Mutations in a minibinder designed against Caldisphaera acylphosphatase

Target sequence: MEICLKILVNGHVQGVGFRHFIWSNAKKLNLKGYAKNLPDGRVEVVASGLNDSINKLIDIIKNSYFDIEDIKVEQLYNCSFDDFRKF

Starting minibinder sequence: DEEEDEEEEEEADRVIRYVVNTVREMTKIINERYDSRAAKKAALYALRRSGFRYLMNVYEATNNEFLLEYAIDFKADYKEYLERRFDDDDD

In silico complex, binder last:
Amino acid sequence: MEICLKILVNGHVQGVGFRHFIWSNAKKLNLKGYAKNLPDGRVEVVASGLNDSINKLIDIIKNSYFDIEDIKVEQLYNCSFDDFRKF
Amino acid sequence: DEEEDEEEEEEADRVIRYVVNTVREMTKIINERYDSRAAKKAALYALRRSGFRYLMNVYEATNNEFLLEYAIDFKADYKEYLERRFDDDDD
Repeated sequence: MEICLKILVNGHVQGVGFRHFIWSNAKKLNLKGYAKNLPDGRVEVVASGLNDSINKLIDIIKNSYFDIEDIKVEQLYNCSFDDFRKF
Repeated sequence: DEEEDEEEEEEADRVIRYVVNTVREMTKIINERYDSRAAKKAALYALRRSGFRYLMNVYEATNNEFLLEYAIDFKADYKEYLERRFDDDDD
């Protein structure tokens, strides 16, 4: 079952290649969406695809070598993406 | 080939982990110990250059393409972070 989640990641996640890490793992998991640096220092990840694949991405983020302080997840509806992009 | 790519990626991840941790700790030191905003700015831009050069040196020694991909992204990502932090110095 395909779903779409918005994942807001707080921590020392900008300026360290975190979006590339997300992009690389999302491509491997066949997820679509984007990873975007927000002005407030967070990274916004929108991931669309199989529920199990998005949950794997979240686990990968949690267990990564990046300094993750907080992760907030929100379900989105009507997502339409043809690739996974970095912004 | 797939197992070989996974080994290369794991090796790159060890180097990248070192860089991520070092950049974080040096950023803390610079912020805590440098005495002016201009000195902090100069030191952080130098940290970006040093981090990129280190990654490229390891890439050149290993031919590990995951390191090249990360190095290019880190250089751009860190520049974006610094511009966001110091853009108001020009105002």

The site on the acylphosphatase comprised a loop from His12 to Gly17, the following helix bearing Arg19, His20 and Lys28, a loop bearing Tyr65, Phe66 and Asp67, and nearby strand residues including Asn37 and Lys86. In the 91-residue starting binder, helix 1 lay against the target's Tyr65 loop, and helix 3 ran past target Gly15, Val16, Gly17 and Arg19. The structures and the effects of sequence changes were inferred computationally, not measured. Each round mutated the current lead, initially the starting binder, and was compared with it.

Round 1 changed phenylalanine 74 to serine and arginine 84 to glutamine, both in helix 3. Phe74 had grazed target Gly15 and Val16, and Arg84 had lightly contacted target Gln14, Asn37 and Pro39. The predicted outcome was a strongly destabilized complex, with no reliable binding arrangement. Such light contacts did not explain the loss, although removing the aromatic ring may have weakened the binder's own packing.

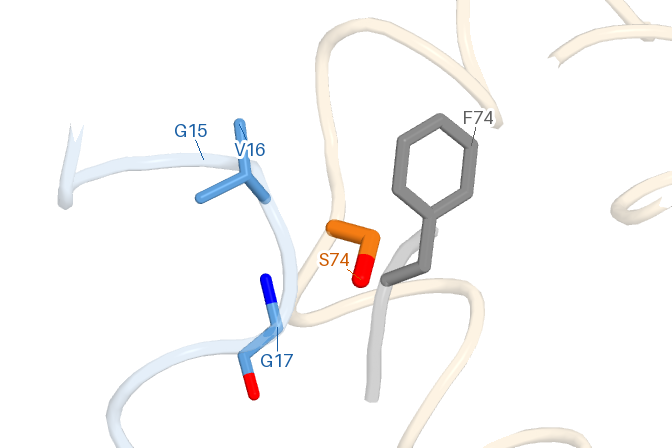
Phenylalanine 74 to serine near target Gly15, Val16 and Gly17, with the old side chain gray, the new one orange and target residues blue. Dashes in these pictures mark polar contacts in a single prediction; only those that persist from model to model count as bonds in the text.

Round 2 changed tyrosine 78 to arginine in helix 3, where the ring had rested on target Gly15. Were the binder to adopt this mutation, the expected result would be a large loss of binding. The variant could not be placed with confidence. A long cationic side chain may have been poorly suited to this close approach to the target backbone.

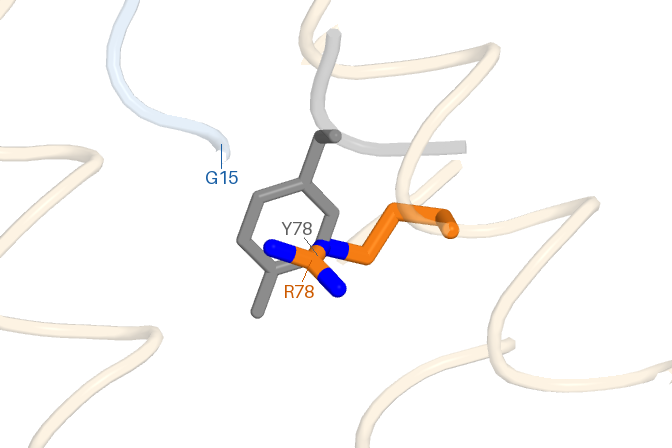
Tyrosine 78 to arginine near target Gly15, with the variant overlaid on the earlier design's pose.

Round 3 changed arginine 17 to phenylalanine in helix 1 and aspartate 77 to glutamine in helix 3. Arg17 had lain against target Tyr65. Asp77 had hydrogen-bonded to target Asn37 and the backbone of Gly15 and Gly17, and formed a salt bridge with target Arg19. The predicted binding outlook was strongly negative, and no dependable complex emerged. Losing the carboxylate that organized this network was a plausible cause, though the mutations were not separated.

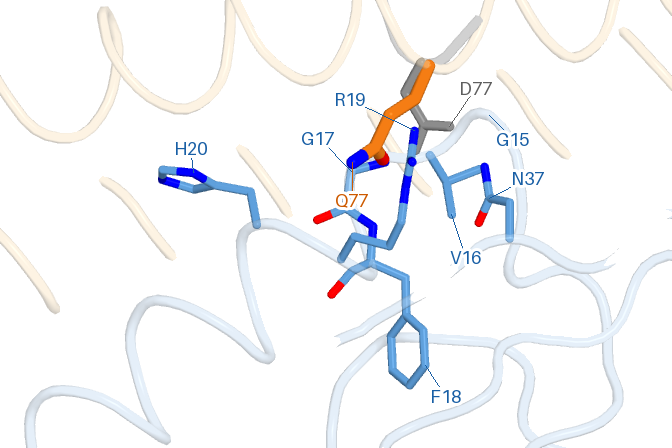
Aspartate 77 to glutamine, overlaid on the earlier pose, with target Gly15 through His20 and Asn37.

Round 4 changed glutamate 69 to leucine in helix 3, at a position that had only brushed target His20. The mutation was predicted to destabilize the complex, and the binder's placement became uncertain. The slight contact explained little, but an acid may have been preferable near the target's Arg19 and His20.

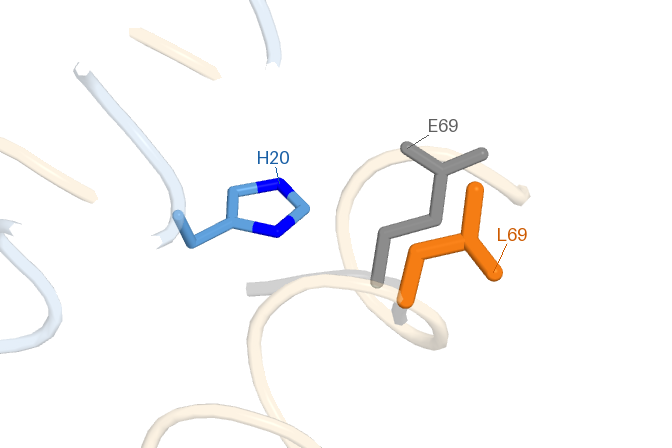
Glutamate 69 to leucine beside target His20.

Round 5 changed valine 20 to alanine in helix 1 and tyrosine 70 to alanine in helix 3. Val20 had nestled against target Tyr65 and Phe66, while Tyr70 had covered target Val16 and Gly17 and hydrogen-bonded to the Val16 backbone. With both mutations, the binder would be expected to bind far more weakly. No credible arrangement was found, possibly because both helices gave up nonpolar contact at once.

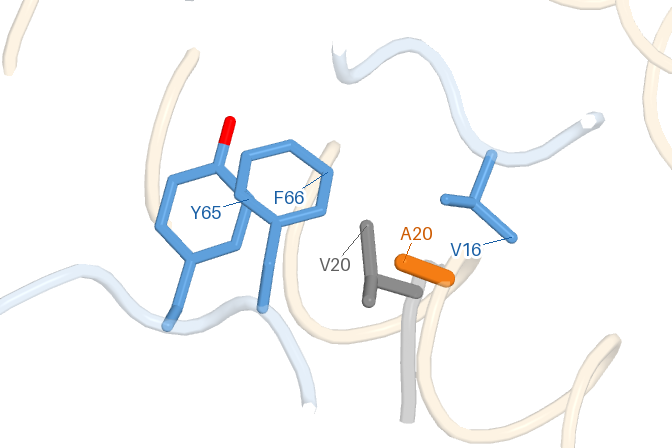
Valine 20 to alanine near target Val16, Tyr65 and Phe66.

Round 6 changed arginine 24 to proline in helix 1 and phenylalanine 74 to asparagine in helix 3. Arg24 had leaned on target His12 and Asp67, and Phe74 had skimmed target Gly15 and Val16. The computed outlook for binding was very unfavorable, with the complex left undefined. Proline may have disrupted the helix, and asparagine may have been too small and polar to replace the ring.

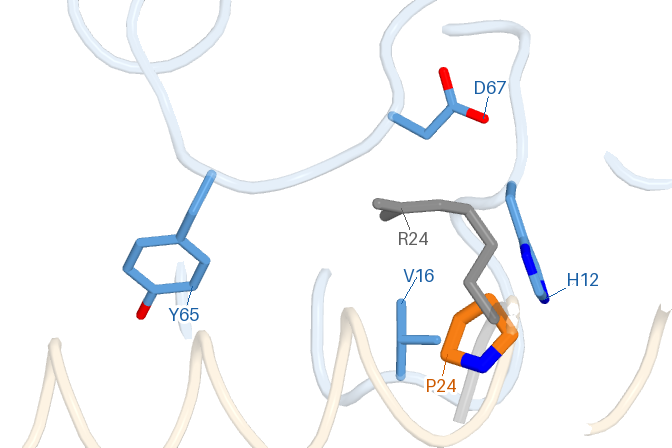
Arginine 24 to proline, superimposed on the earlier pose, with target His12, Val16, Tyr65 and Asp67.

Round 7 changed arginine 17 to glutamate in helix 1, where the arginine had contacted target Tyr65. The predicted outcome was a more stable complex, and this variant became the current lead. Glu17 still lay against Tyr65, and binder Arg84 gained contact with target Pro39. No new salt bridge accounted for the gain. The charge reversal may instead have favored the binder's own helix, which carried another arginine at position 14.

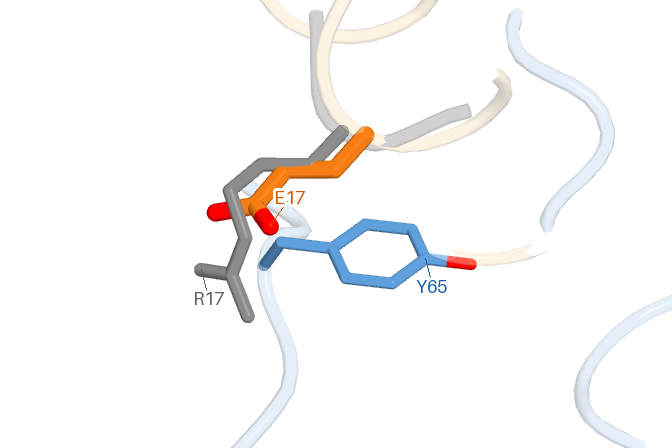
Arginine 17 to glutamate beside target Tyr65.

Round 8 changed tyrosine 70 to leucine and tyrosine 78 to leucine, both in helix 3. Tyr70 had met target Val16 and Gly17, hydrogen-bonding to the Val16 backbone, and Tyr78 had rested on target Gly15. Were the binder to carry both, a large loss of binding would be predicted. The model gave no trustworthy placement. Leucine could not supply the hydrogen bond of Tyr70, which may have contributed.

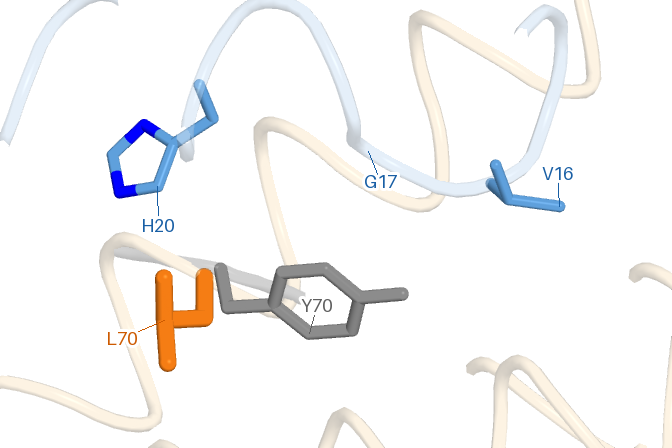
Tyrosine 70 to leucine, overlaid on the earlier pose, with target Val16, Gly17 and His20.

Round 9 changed glutamate 9 to aspartate and asparagine 21 to arginine, both in helix 1. Glu9 had formed a salt bridge with target Lys28, and Asn21 had been in marginal contact with target Tyr65. The modelled binding outlook was sharply negative, and the variant had no well-defined position. The shorter acid may have failed to reach the lysine, or the arginine may have crowded Tyr65.

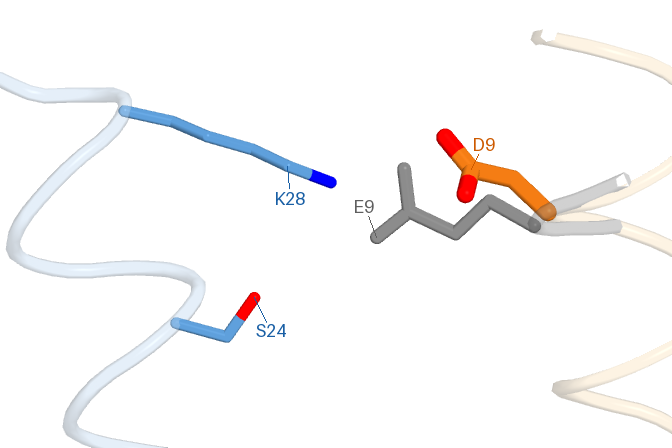
Glutamate 9 to aspartate, placed on the earlier pose, with target Ser24 and Lys28.

Round 10 changed glutamate 17 to lysine in helix 1 and glutamate 80 to proline in helix 3. Glu17 had contacted target Tyr65, while Glu80 had paired with target Arg19 and hydrogen-bonded to target Asn37. The pair was predicted to destabilize the complex severely, leaving no reliable arrangement. Lysine restored the positive charge removed in round 7, and proline removed an acid while probably distorting helix 3, so either could have been responsible.

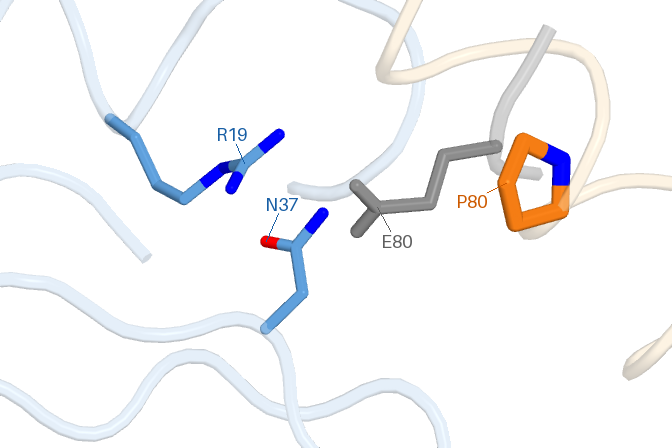
Glutamate 80 to proline near target Arg19 and Asn37.

Round 11 changed aspartate 13 to asparagine and arginine 24 to valine, both in helix 1. In the current lead, Asp13 had only grazed target Tyr65, and Arg24 had lain against target His12 and Asp67. With these mutations, the expected result would be an improvement in binding, and both were carried forward. Asn13 sat more closely against Tyr65, and Val24 kept the His12 contact. Binder Tyr81 settled onto target Gln14 and Gly15, while binder Arg84 lost a hydrogen bond to Gln14. Neutral side chains may have allowed closer seating, but neither mutation could be credited alone.

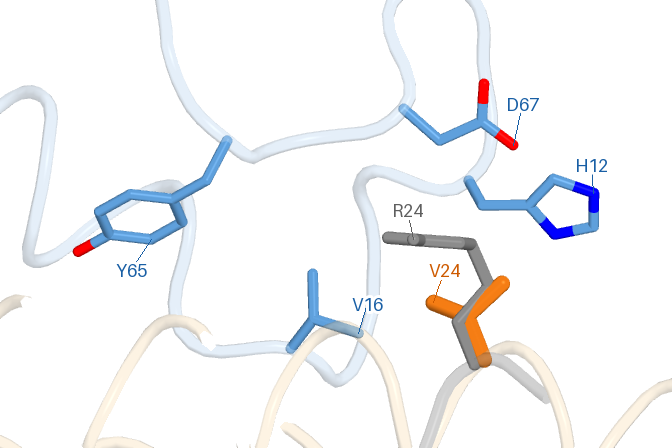
Arginine 24 to valine near target His12, Val16, Tyr65 and Asp67.

Round 12 changed glutamate 17 to methionine in helix 1 and glutamate 80 to tyrosine in helix 3. Glu17 had lain against target Tyr65, and Glu80 had formed a salt bridge with target Arg19. The predicted outlook for binding was much poorer, and no convincing complex was obtained. Both mutations removed negative charge, and the loss of a partner for Arg19 offered one possible explanation.

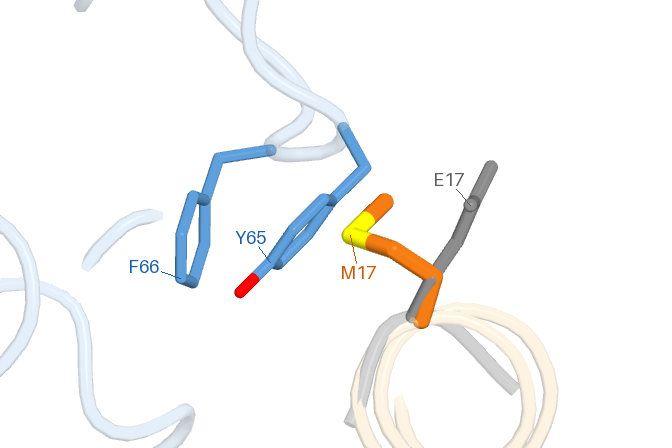
Glutamate 17 to methionine, overlaid on the earlier pose, with target Tyr65 and Phe66.

Round 13 changed valine 20 to tryptophan in helix 1 and aspartate 77 to asparagine in helix 3. Val20 had fitted against target Tyr65 and Phe66. Asp77 had engaged the target backbone from Gly15 to Gly17, together with target Arg19 and Asn37. The computed outcome was a greatly destabilized complex with no dependable geometry. Tryptophan may have been too bulky, while asparagine kept the size of aspartate but lacked its charge.

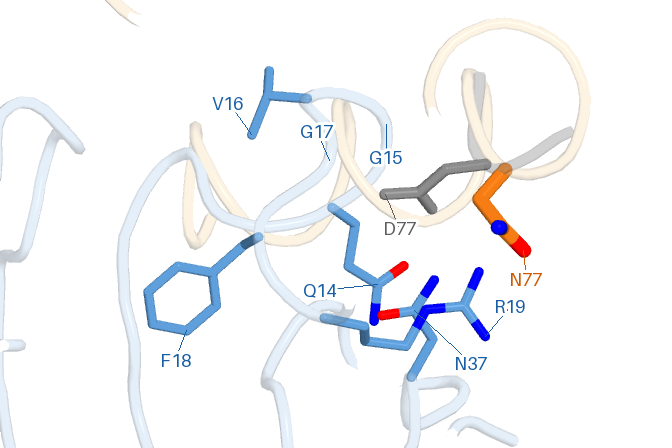
Aspartate 77 to asparagine, superimposed on the earlier pose, with target Gln14 through Arg19 and Asn37.

Round 14 changed methionine 26 to isoleucine, at a helix 1 position with no persistent target contact. Were the binder to take on this mutation, essentially no change in binding would be expected, and the current lead was retained. Ile26 also stayed clear of the target, consistent with a tolerated hydrophobic exchange outside the interface.

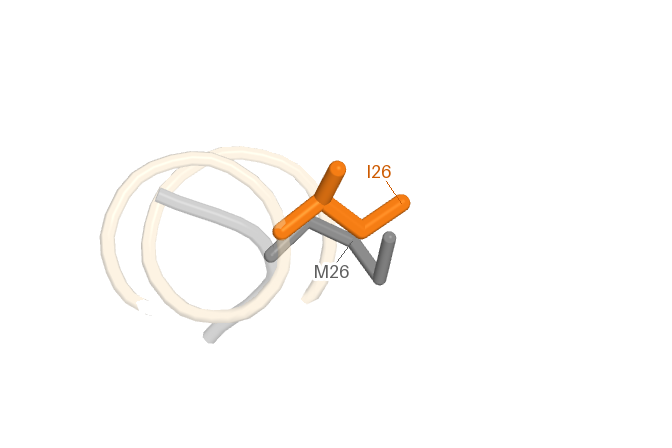
Methionine 26 to isoleucine, with no target residue near enough to be drawn.

Round 15 changed glutamate 17 to histidine in helix 1 and phenylalanine 74 to tyrosine in helix 3. Glu17 had contacted target Tyr65, and Phe74 now rested on target Val16. The predicted binding outlook was negative. Both new residues kept those contacts, and binder Arg48 gained a hydrogen bond to the target Gly15 backbone, but binder Tyr70 lost its packing against Val16. The added hydroxyl may have disturbed the fit around Val16, or the loss of the acid at position 17 may have mattered.

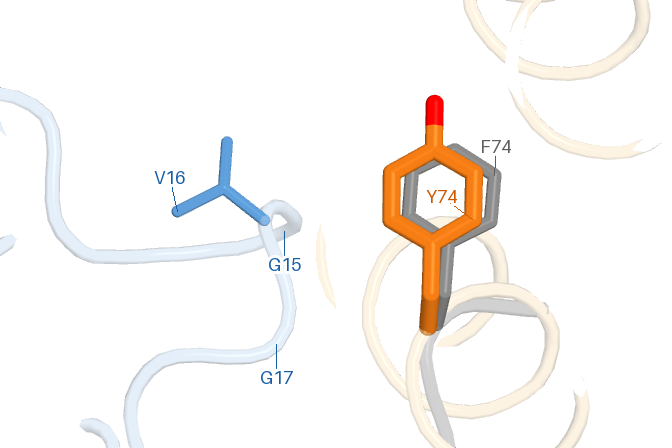
Phenylalanine 74 to tyrosine near target Gly15, Val16 and Gly17.

Round 16 changed glutamate 9 to arginine in helix 1 and tyrosine 78 to lysine in helix 3. Glu9 had paired with target Lys28, and Tyr78 had covered target Gly15. The mutations were predicted to destabilize the complex greatly, and the binder could not be positioned reliably. Arg9 would have faced a like charge, and Lys78 resembled the arginine of round 2, so both were plausible liabilities.

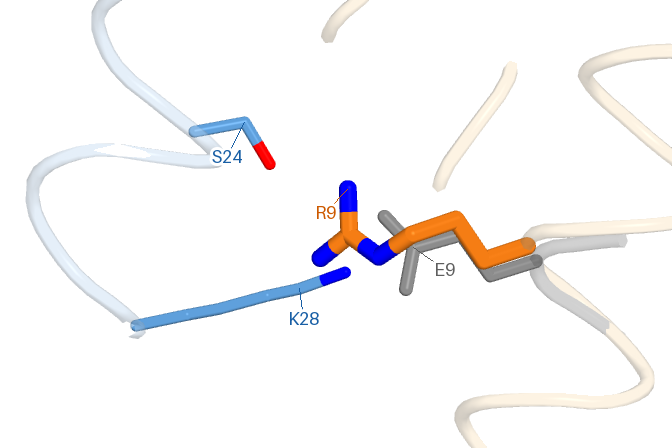
Glutamate 9 to arginine, overlaid on the earlier pose, with target Ser24 and Lys28.

Round 17 changed aspartate 77 to leucine in helix 3. The aspartate had hydrogen-bonded to target Asn37 and the backbone of Gly15, Val16 and Gly17, and formed a salt bridge with target Arg19. With this mutation alone, the binder would be expected to suffer a large loss of binding. No credible complex remained. Together with the glutamine and asparagine variants, this suggested that the loop's backbone amides and the adjacent arginine called for an anion, which leucine could not provide.

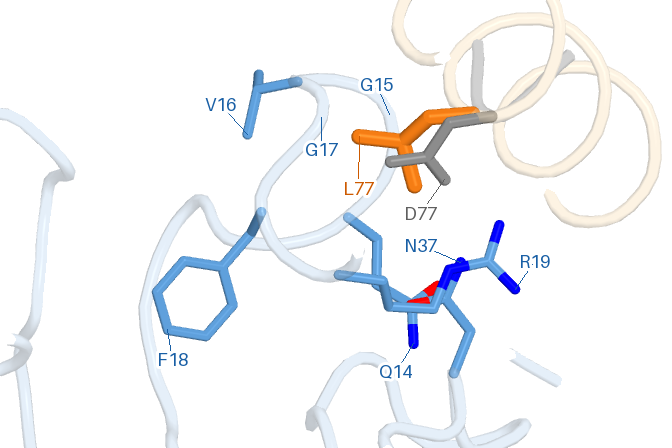
Aspartate 77 to leucine, placed on the earlier pose, with target Gln14 through Arg19 and Asn37.

Round 18 changed glutamate 10 to arginine in helix 1 and tyrosine 78 to alanine in helix 3. Glu10 had made no lasting target contact, and Tyr78 had rested on target Gly15. The predicted binding outlook was positive, and the variant became the current lead. Arg10 remained off the interface, and Ala78 only brushed Gly15. Binder Val24 gained contact with target Asp67, while binder Tyr70 lost its packing against target Val16. The tyrosine at 78 thus appeared dispensable, and its earlier replacements may have been too bulky or too positive. The gain could also have come from Arg10 easing repulsion in the binder's acidic N-terminus.

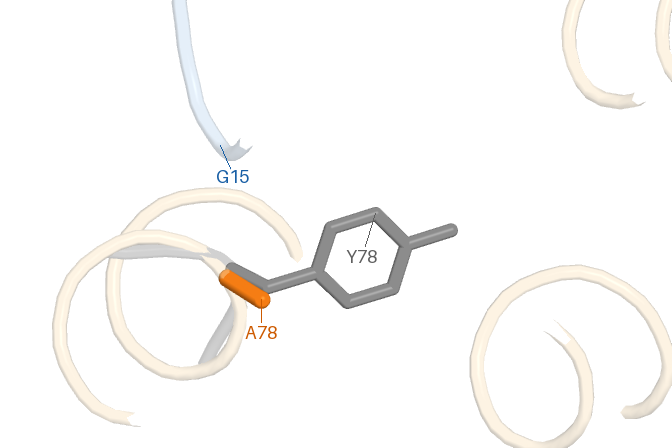
Tyrosine 78 to alanine beside target Gly15.

Round 19 changed alanine 78 to histidine and arginine 84 to glutamine, both in helix 3. Ala78 had grazed target Gly15, and Arg84 was again hydrogen-bonded to target Gln14. The predicted outcome was a less stable complex, and neither mutation was kept. His78 made fuller contact with Gly15, but Gln84 only skimmed Gln14. At target His12, binder Thr27 gained contact and binder Lys28 lost it. The missing hydrogen bond or the renewed bulk at position 78 may have been responsible.

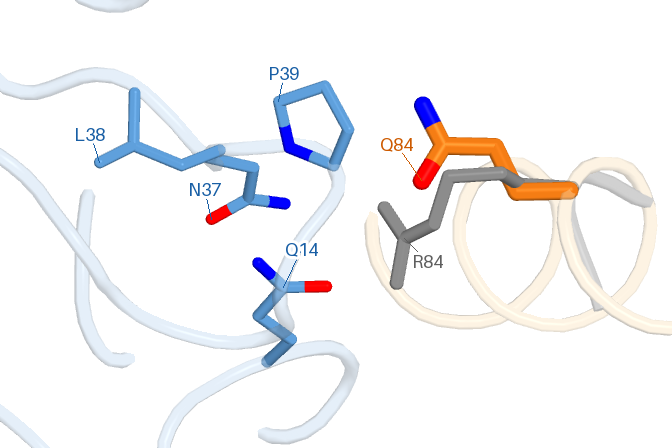
Arginine 84 to glutamine near target Gln14, Asn37, Leu38 and Pro39.

The best design overall came from round 18 and carried Arg10, Asn13, Glu17, Val24 and Ala78. It was predicted to bind far better than the starting binder, with a confidently modelled interface.

Final minibinder sequence: DEEEDEEEEREANRVIEYVVNTVVEMTKIINERYDSRAAKKAALYALRRSGFRYLMNVYEATNNEFLLEYAIDFKADAKEYLERRFDDDDD

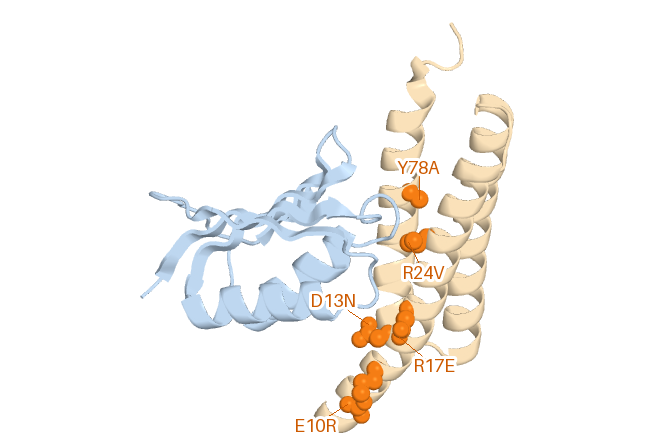
The whole final complex, with the target pale blue, the binder pale orange and side chains differing from the start shown as orange spheres.

On helix 3, the predictions favored an aspartate at binder position 77 to engage the target's glycine-rich loop, Arg19 and Asn37. Flanking acids paired with target cations, Glu80 with Arg19 and Asp73 with Lys86, and glutamate was preferred to leucine at 69. Aromatic side chains lined the loop, with binder Tyr70 hydrogen-bonding to the target Val16 backbone, Phe74 against Val16, and Tyr81 over Gln14 and Gly15. A small residue sufficed at binder position 78, and Arg84 reached target Gln14.

On helix 1, the predictions favored Asn13, Ile16, Glu17 and Val20 around target Tyr65, and a compact valine at 24 against target His12 and Asp67. Salt bridges flanked this patch, from binder Glu9 to target Lys28 and from binder Lys28 to target Asp67. Single mutations argued against leucine at 77 and arginine at 17 or 78. Paired mutations, less decisively, argued against neutral amides at 77, prolines in either helix, resizing Val20, and replacing Glu9, Tyr70, Phe74, Glu80 or Arg84.